Student: The target is HDPD: MRADQKIGACDADNLFIDGKFPVDAVGVTIASGEGVLARGTVVAMSSKTKKCVILGTAAGESETLTPFGVLCDEVDATSTDAFTTAYRSGHFNREALIVDDDYTITEADEAALRNGGIFLDSAM

The starting minibinder is: SNPLSESERRRRFEQMLIVMRFLLEEAGNVTPEKLYEALRVAIEYYQSPDMTINEFYERVKRILQ

Predicted starting complex, target first:
Amino acid sequence: MRADQKIGACDADNLFIDGKFPVDAVGVTIASGEGVLARGTVVAMSSKTKKCVILGTAAGESETLTPFGVLCDEVDATSTDAFTTAYRSGHFNREALIVDDDYTITEADEAALRNGGIFLDSAM
Amino acid sequence: SNPLSESERRRRFEQMLIVMRFLLEEAGNVTPEKLYEALRVAIEYYQSPDMTINEFYERVKRILQ
């Protein structure tokens, strides 16, 4: 692992608190209509469809949206469902995470994420 | 776009493995011809920053049908 490139100095990937913390990623399907979601977006999984949407989305009827993971890469789910990978564990910089507009991650969201192995902390 | 950094290439490799494992497990018995074509797409994904993971997934899914 080389750290002398500009990755460390001007790294847009300020997503992790500790670069040595091991992380697991899994495949997920992002629901059609989500638009373009960036790396670092927190997604919740639908109990109904088993697809993911950005955290902060309102649940539909008979649906629970459970915080699930953090997107590894940008994904475009504007017109169709889109497959991608999401981190399901790791130690993340809370300030680098992205959620739906006007939404703030709640204590319940953090508890659900911790239950899956995702820990949030502030880098500053 | 720029060539992939080491960390980006490692992430791309891991994503390639996730997609291939998932789709091959879903497909079950796959002919050698279909497996060959799926692996060619996987190599292309690994080497090319221009292919998205969804494009990779969809192409392999179509091959394995």

All structures and changes in binding here are computational predictions, not measurements. What does Glu14Asn do in the binder?

Tutor: Predicted affinity is about the same, so the starting design remains the baseline. Glu14, in helix 1, has no steady partner. Asn14 rests against target Ile7, to no apparent benefit.

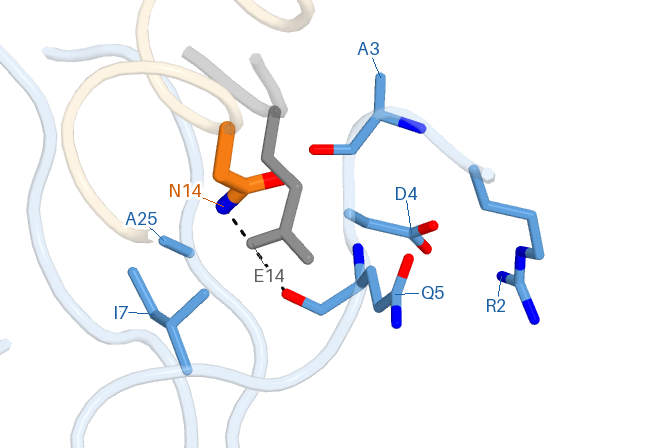
Glu14Asn near target Ile7 and Ala25, with the old side chain gray, the new one orange and target residues blue. Only one of the repeated predictions is pictured each time, with dashes for its possible hydrogen bonds; the text goes by what most predictions agree on, which may be fewer bonds.

Student: What about Asn2Arg + Ser7Ala + Ile53Val + Leu64Phe?

Tutor: This is expected to help, and becomes the baseline. In helix 1, Ala7 meets target Cys10 and Asp11, where serine had no lasting contact. In helix 3, Val53 keeps isoleucine's contact with target Thr84 and adds Phe83. Binder Arg11 also gains target Cys72, while positions 2 and 64 stay unengaged. Extra packing may explain the gain, but no single substitution can be credited.

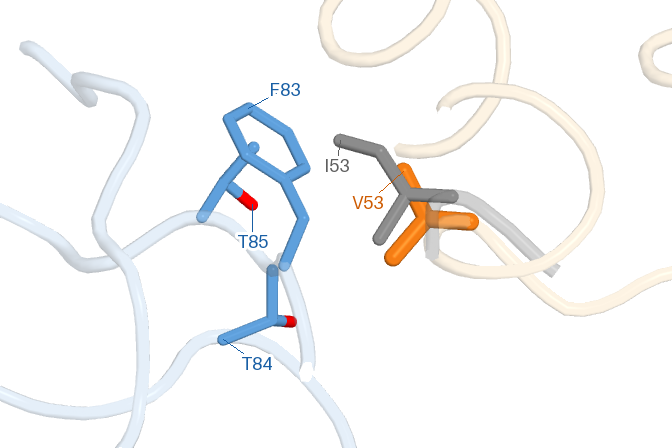
Ile53Val beside target Phe83, Thr84 and Thr85.

Student: And Gln15Arg?

Tutor: Predicted affinity is far lower. Gln15, in helix 1, hydrogen-bonds to target Asp73 and Thr85. Arginine keeps the Thr85 bond and forms a salt bridge with Asp73, but approaches target Arg39. The binder shifts, and its Arg11 loses Cys72 and its own Asp73 bridge. Crowded positive charge is a plausible cause.

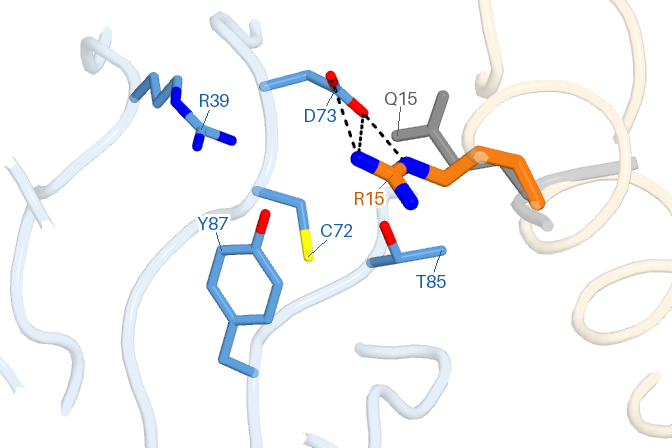
Gln15Arg among target Arg39, Asp73 and Thr85.

Student: How does Glu8His + Arg11Gln fare?

Tutor: It is expected to hurt. Binder position 8 loses a glancing contact with target Asp11. Gln11 hydrogen-bonds to target Arg39, Asp73, Tyr87 and the Cys72 backbone, but gives up arginine's salt bridges to Asp11 and Asp73. Neutral bonds may not repay that loss, though His8 could contribute.

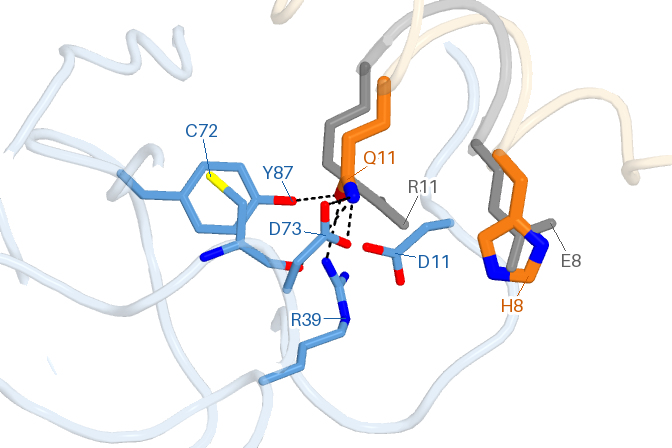
Glu8His + Arg11Gln near target Asp11, Arg39 and Asp73.

Student: What does Tyr45Phe do?

Tutor: Predicted affinity is higher, so it joins the baseline. This removes a hydroxyl in helix 2, where neither ring steadily touches the target. Binder Asn54 gains a backbone-to-backbone hydrogen bond with target Phe83, suggesting an indirect effect on how helix 3 sits.

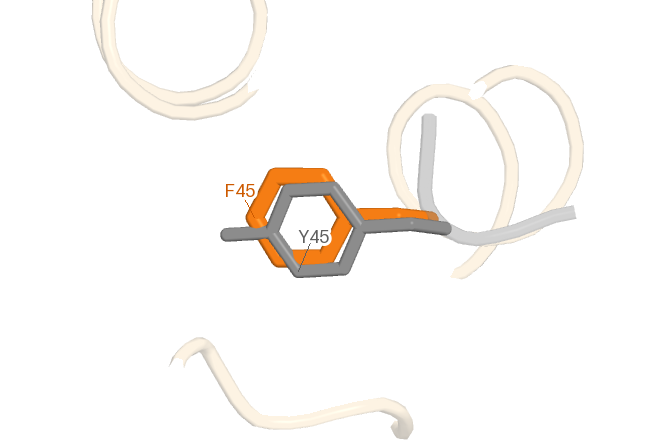
Tyr45Phe, with no target residue close enough to draw.

Student: And Ser48Asn?

Tutor: No real change is expected, and Ser48 stays. The binder shifts, but neither residue at this loop position engages the target.

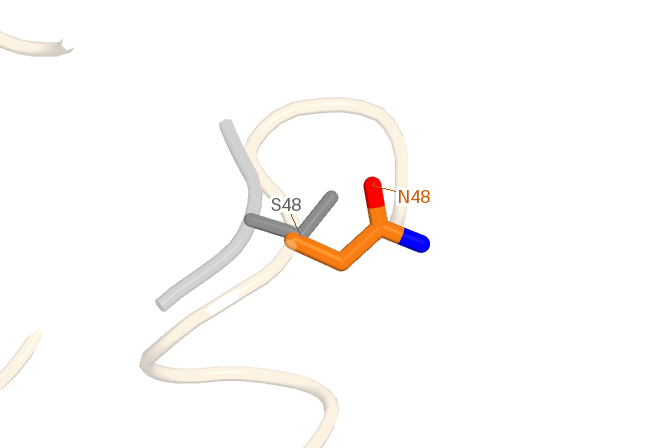
Ser48Asn, with no target residue nearby.

Student: What about Val19Thr + Phe22Ser?

Tutor: The pair is expected to help, and is carried forward. Both helix 1 positions still lie against target Phe83, now with polar side chains and much less bulk at 22. The binder moves, breaking the bonds from its Arg11 and Gln15 to target Asp73. These contacts don't explain the gain.

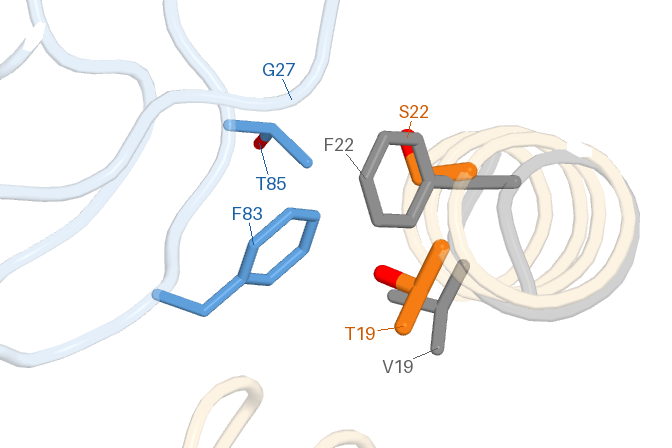
Val19Thr + Phe22Ser beside target Gly27, Phe83 and Thr85.

Student: Does Gln47Asn change anything?

Tutor: Predicted affinity holds about level, so the baseline stands. This shortens a helix 2 amide that has no steady target partner either way.

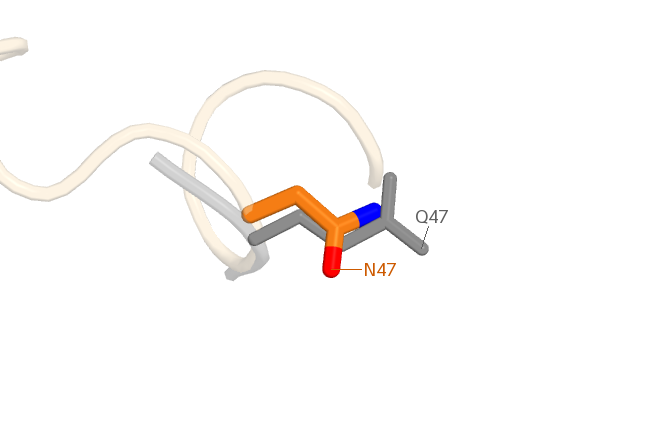
Gln47Asn, with no target residue in view.

Student: How about Gln15His + Ile18Val + Ser22Thr + Tyr57Asn?

Tutor: That is expected to hurt badly, and the binder cannot be placed reliably. In the baseline, Gln15 bonds to target Thr85, Ile18 covers target Ala25, Val26 and Thr85, and Ser22 and Tyr57 meet target Phe83. Shrinking 18 and 57 may strip packing from these strands, but the cause is not isolated.

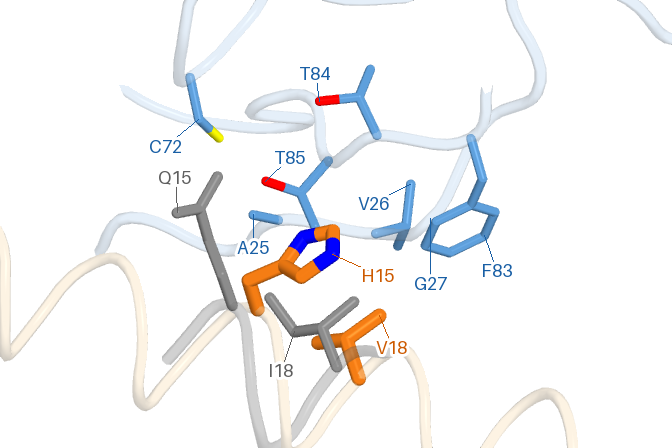
Gln15His + Ile18Val laid onto the baseline pose, near target Ala25, Val26 and Thr85.

Student: And Gln47Asn + Arg62Glu?

Tutor: The expected effect is neutral, and neither is kept. Despite a charge reversal in helix 3 and a shifted pose, neither position makes lasting contact with the target.

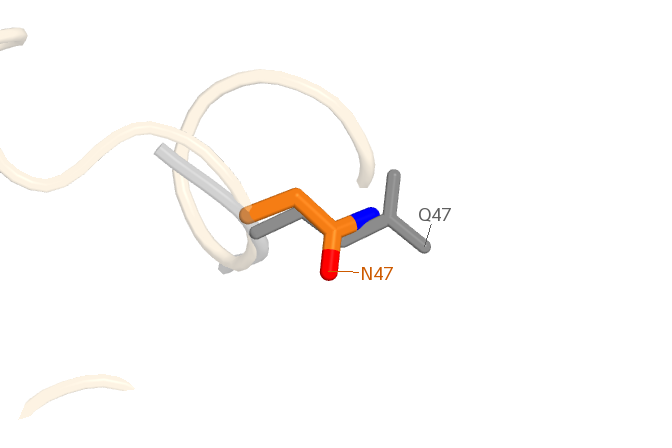
Gln47Asn, without neighboring target residues.

Student: What happens with Thr19Val + Arg21Gln + Ser22Val + Gln47Asn?

Tutor: Predicted affinity is essentially unchanged, and so is the baseline. Both valines keep contact with target Phe83, position 21 stops grazing target Ala25, and 47 stays unengaged. Binder Arg11 and Gln15 regain their bonds to target Asp73 without net benefit. Hydroxyls at 19 and 22 therefore seem optional.

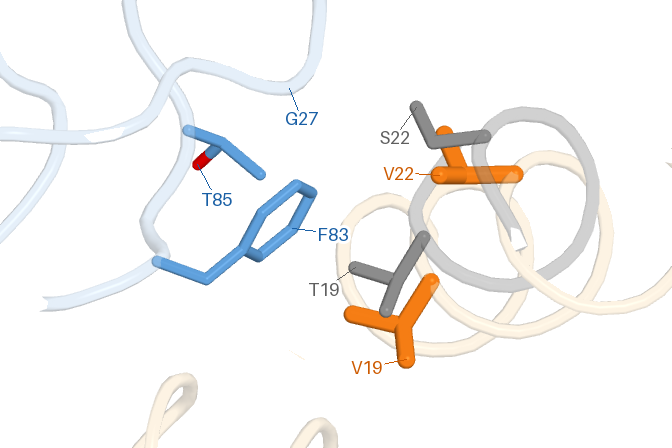
Thr19Val + Ser22Val near target Gly27, Phe83 and Thr85.

Student: And Arg11Gln + Gln15Leu + Ser22Asn + Tyr57Trp?

Tutor: Predicted affinity falls sharply. Gln11 only brushes target Asp11 and Arg39, while Leu15 meets target Cys72 but cannot make glutamine's bond to Thr85. Asn22 moves from target Phe83 to Ala25 and Val26, and the larger Trp57 reaches beyond Phe83 to Gly27, Thr84 and Thr85. The shifted binder gains other contacts too, yet its Ile18 loses Val26 and Thr85, and its Thr19 loses Phe83. The additions apparently cannot replace the original fit.

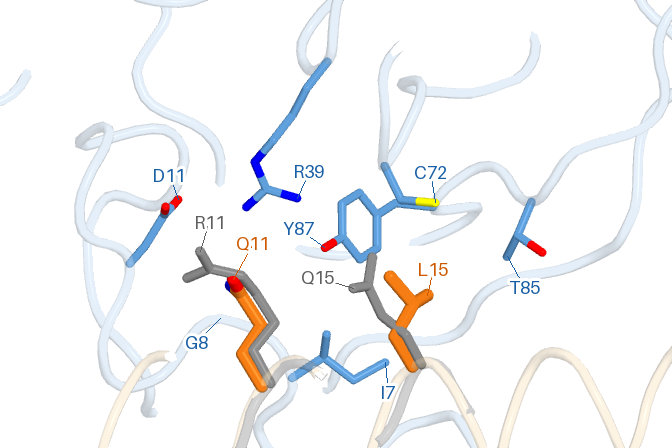
Arg11Gln + Gln15Leu near target Arg39, Cys72 and Thr85, with the old binder laid onto the new pose.

Student: What about Arg11Ser + Ile18Met + Ser22Asn + Tyr57His?

Tutor: This design is expected to hurt greatly, and no dependable bound arrangement emerges. Serine probably cannot reach target Arg39 and Cys72 as Arg11 does. The other substitutions may disturb packing over target Val26 and Phe83.

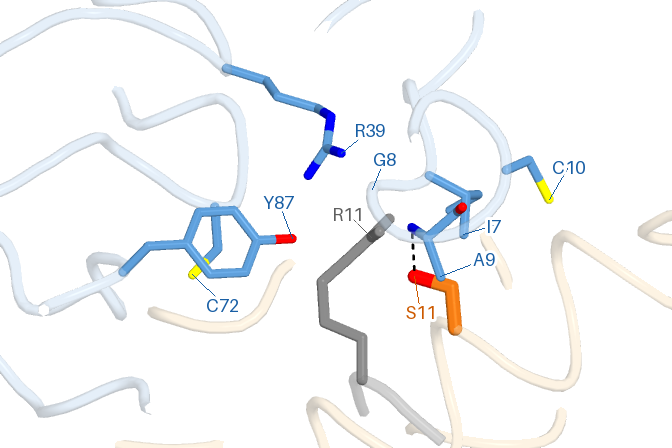
Arg11Ser near target Arg39, Cys72 and Tyr87.

Student: How does Gln15His + Ile18Phe + Val53Ala + Asn54Val do?

Tutor: Its predicted affinity is much lower, with the placement uncertain. Rings at 15 and 18 may crowd target Thr85, and alanine offers target Phe83 and Thr84 less surface than Val53. Binder Asn54 touches target Ala82 and bonds to the Phe83 backbone, whereas a valine side chain cannot hydrogen-bond. Any of these could matter.

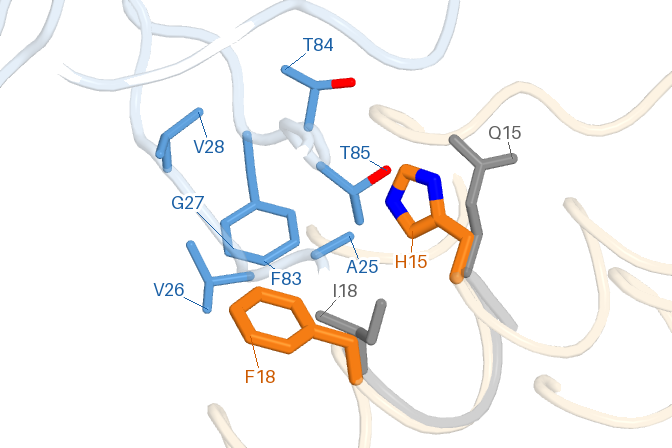
Gln15His + Ile18Phe laid onto the baseline pose, beside target Val26, Phe83 and Thr85.

Student: And Arg11Thr + Val53Ile + Asn54Asp + Tyr57His?

Tutor: A large loss of affinity is predicted, with no trustworthy pose to inspect. The design shortens the side chain that meets target Cys72 and alters the helix 3 residues around target Phe83. Aspartate lacks asparagine's side-chain hydrogen-bond donor, which might contribute. Ile53 is compatible with the starting interface, making it a less likely culprit.

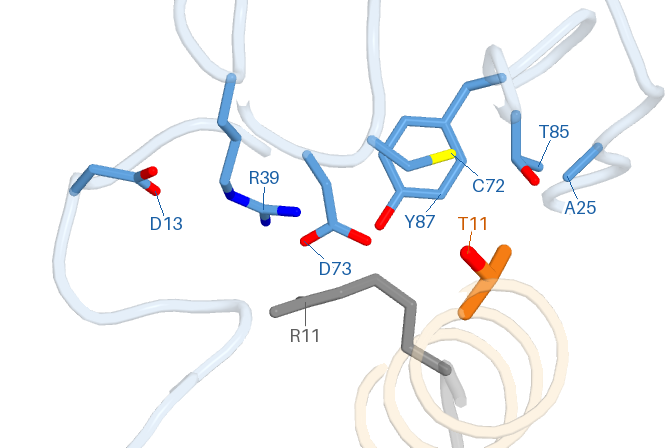
Arg11Thr among target Arg39, Cys72 and Asp73.

Student: What does Tyr57Met do alone?

Tutor: It is expected to hurt, so tyrosine stays. Methionine still touches target Phe83, but binder Ser22 no longer does. Tyrosine's flat ring may support the packing around Phe83 better than a flexible chain.

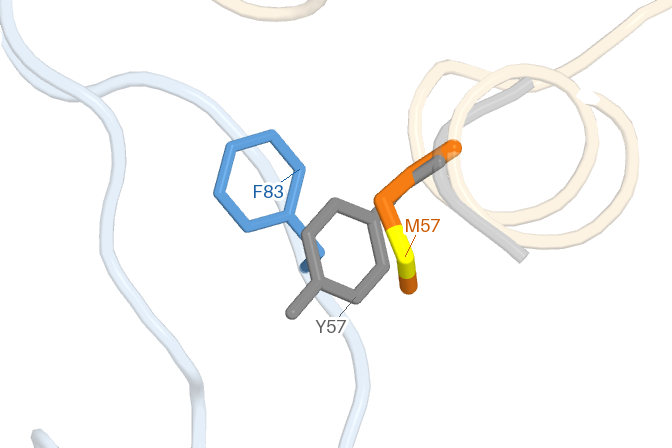
Tyr57Met beside target Phe83.

Student: And Arg11Glu + Ile18Met + Thr19Ser + Asn54Glu?

Tutor: Predicted affinity is far lower, and the binder's position is unresolved. Glu11 might suit target Arg39, but could repel nearby Asp73. Met18 and Ser19 remove branched shapes that lie on the target's strands, and Glu54 brings length and charge beside target Ala82 and Phe83. Their effects cannot be separated.

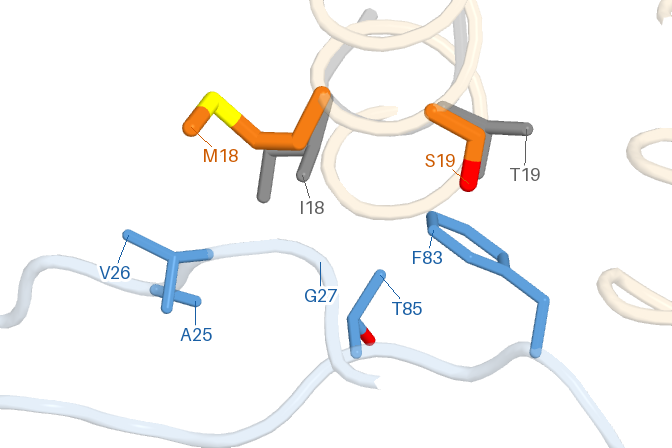
Ile18Met + Thr19Ser laid onto the baseline pose, near target Val26, Phe83 and Thr85.

Student: Which design is best overall?

Tutor: The one carrying Asn2Arg + Ser7Ala + Val19Thr + Phe22Ser + Tyr45Phe + Ile53Val + Leu64Phe. Its predicted affinity is far higher than the start's, and its interface is modelled confidently.

Its sequence is: SRPLSEAERRRRFEQMLITMRSLLEEAGNVTPEKLYEALRVAIEFYQSPDMTVNEFYERVKRIFQ

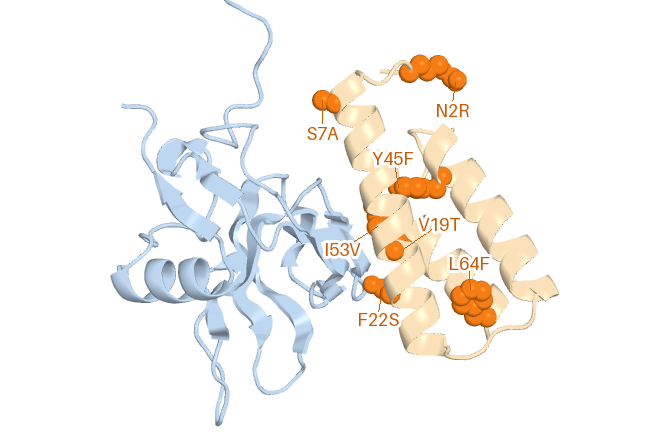
The final complex, with the target pale blue, the binder pale orange and side chains that differ from the start as orange spheres.

Student: What does this target want from a binder?

Tutor: The predictions favor helices 1 and 3 packed across the target's strands. Around target Phe83, they favor tyrosine over methionine at 57 and compact side chains at 19, 22 and 53, with either polar residues or valines tolerated at 19 and 22.

They also favor keeping hydrophobic Ile18 against target Ala25, Val26 and Thr85, the neutral amides Gln15 and Asn54 at target Thr85 and the Phe83 backbone, and long Arg11 beside target Cys72. Bonds to target Asp73 appear dispensable. Among these positions only 15 and 57 are changed alone, so the other preferences are less certain.

Avoid arginine at 15, near target Arg39, and avoid replacing several of Arg11, Gln15, Ile18, Asn54 and Tyr57 together: every such design has far lower predicted affinity.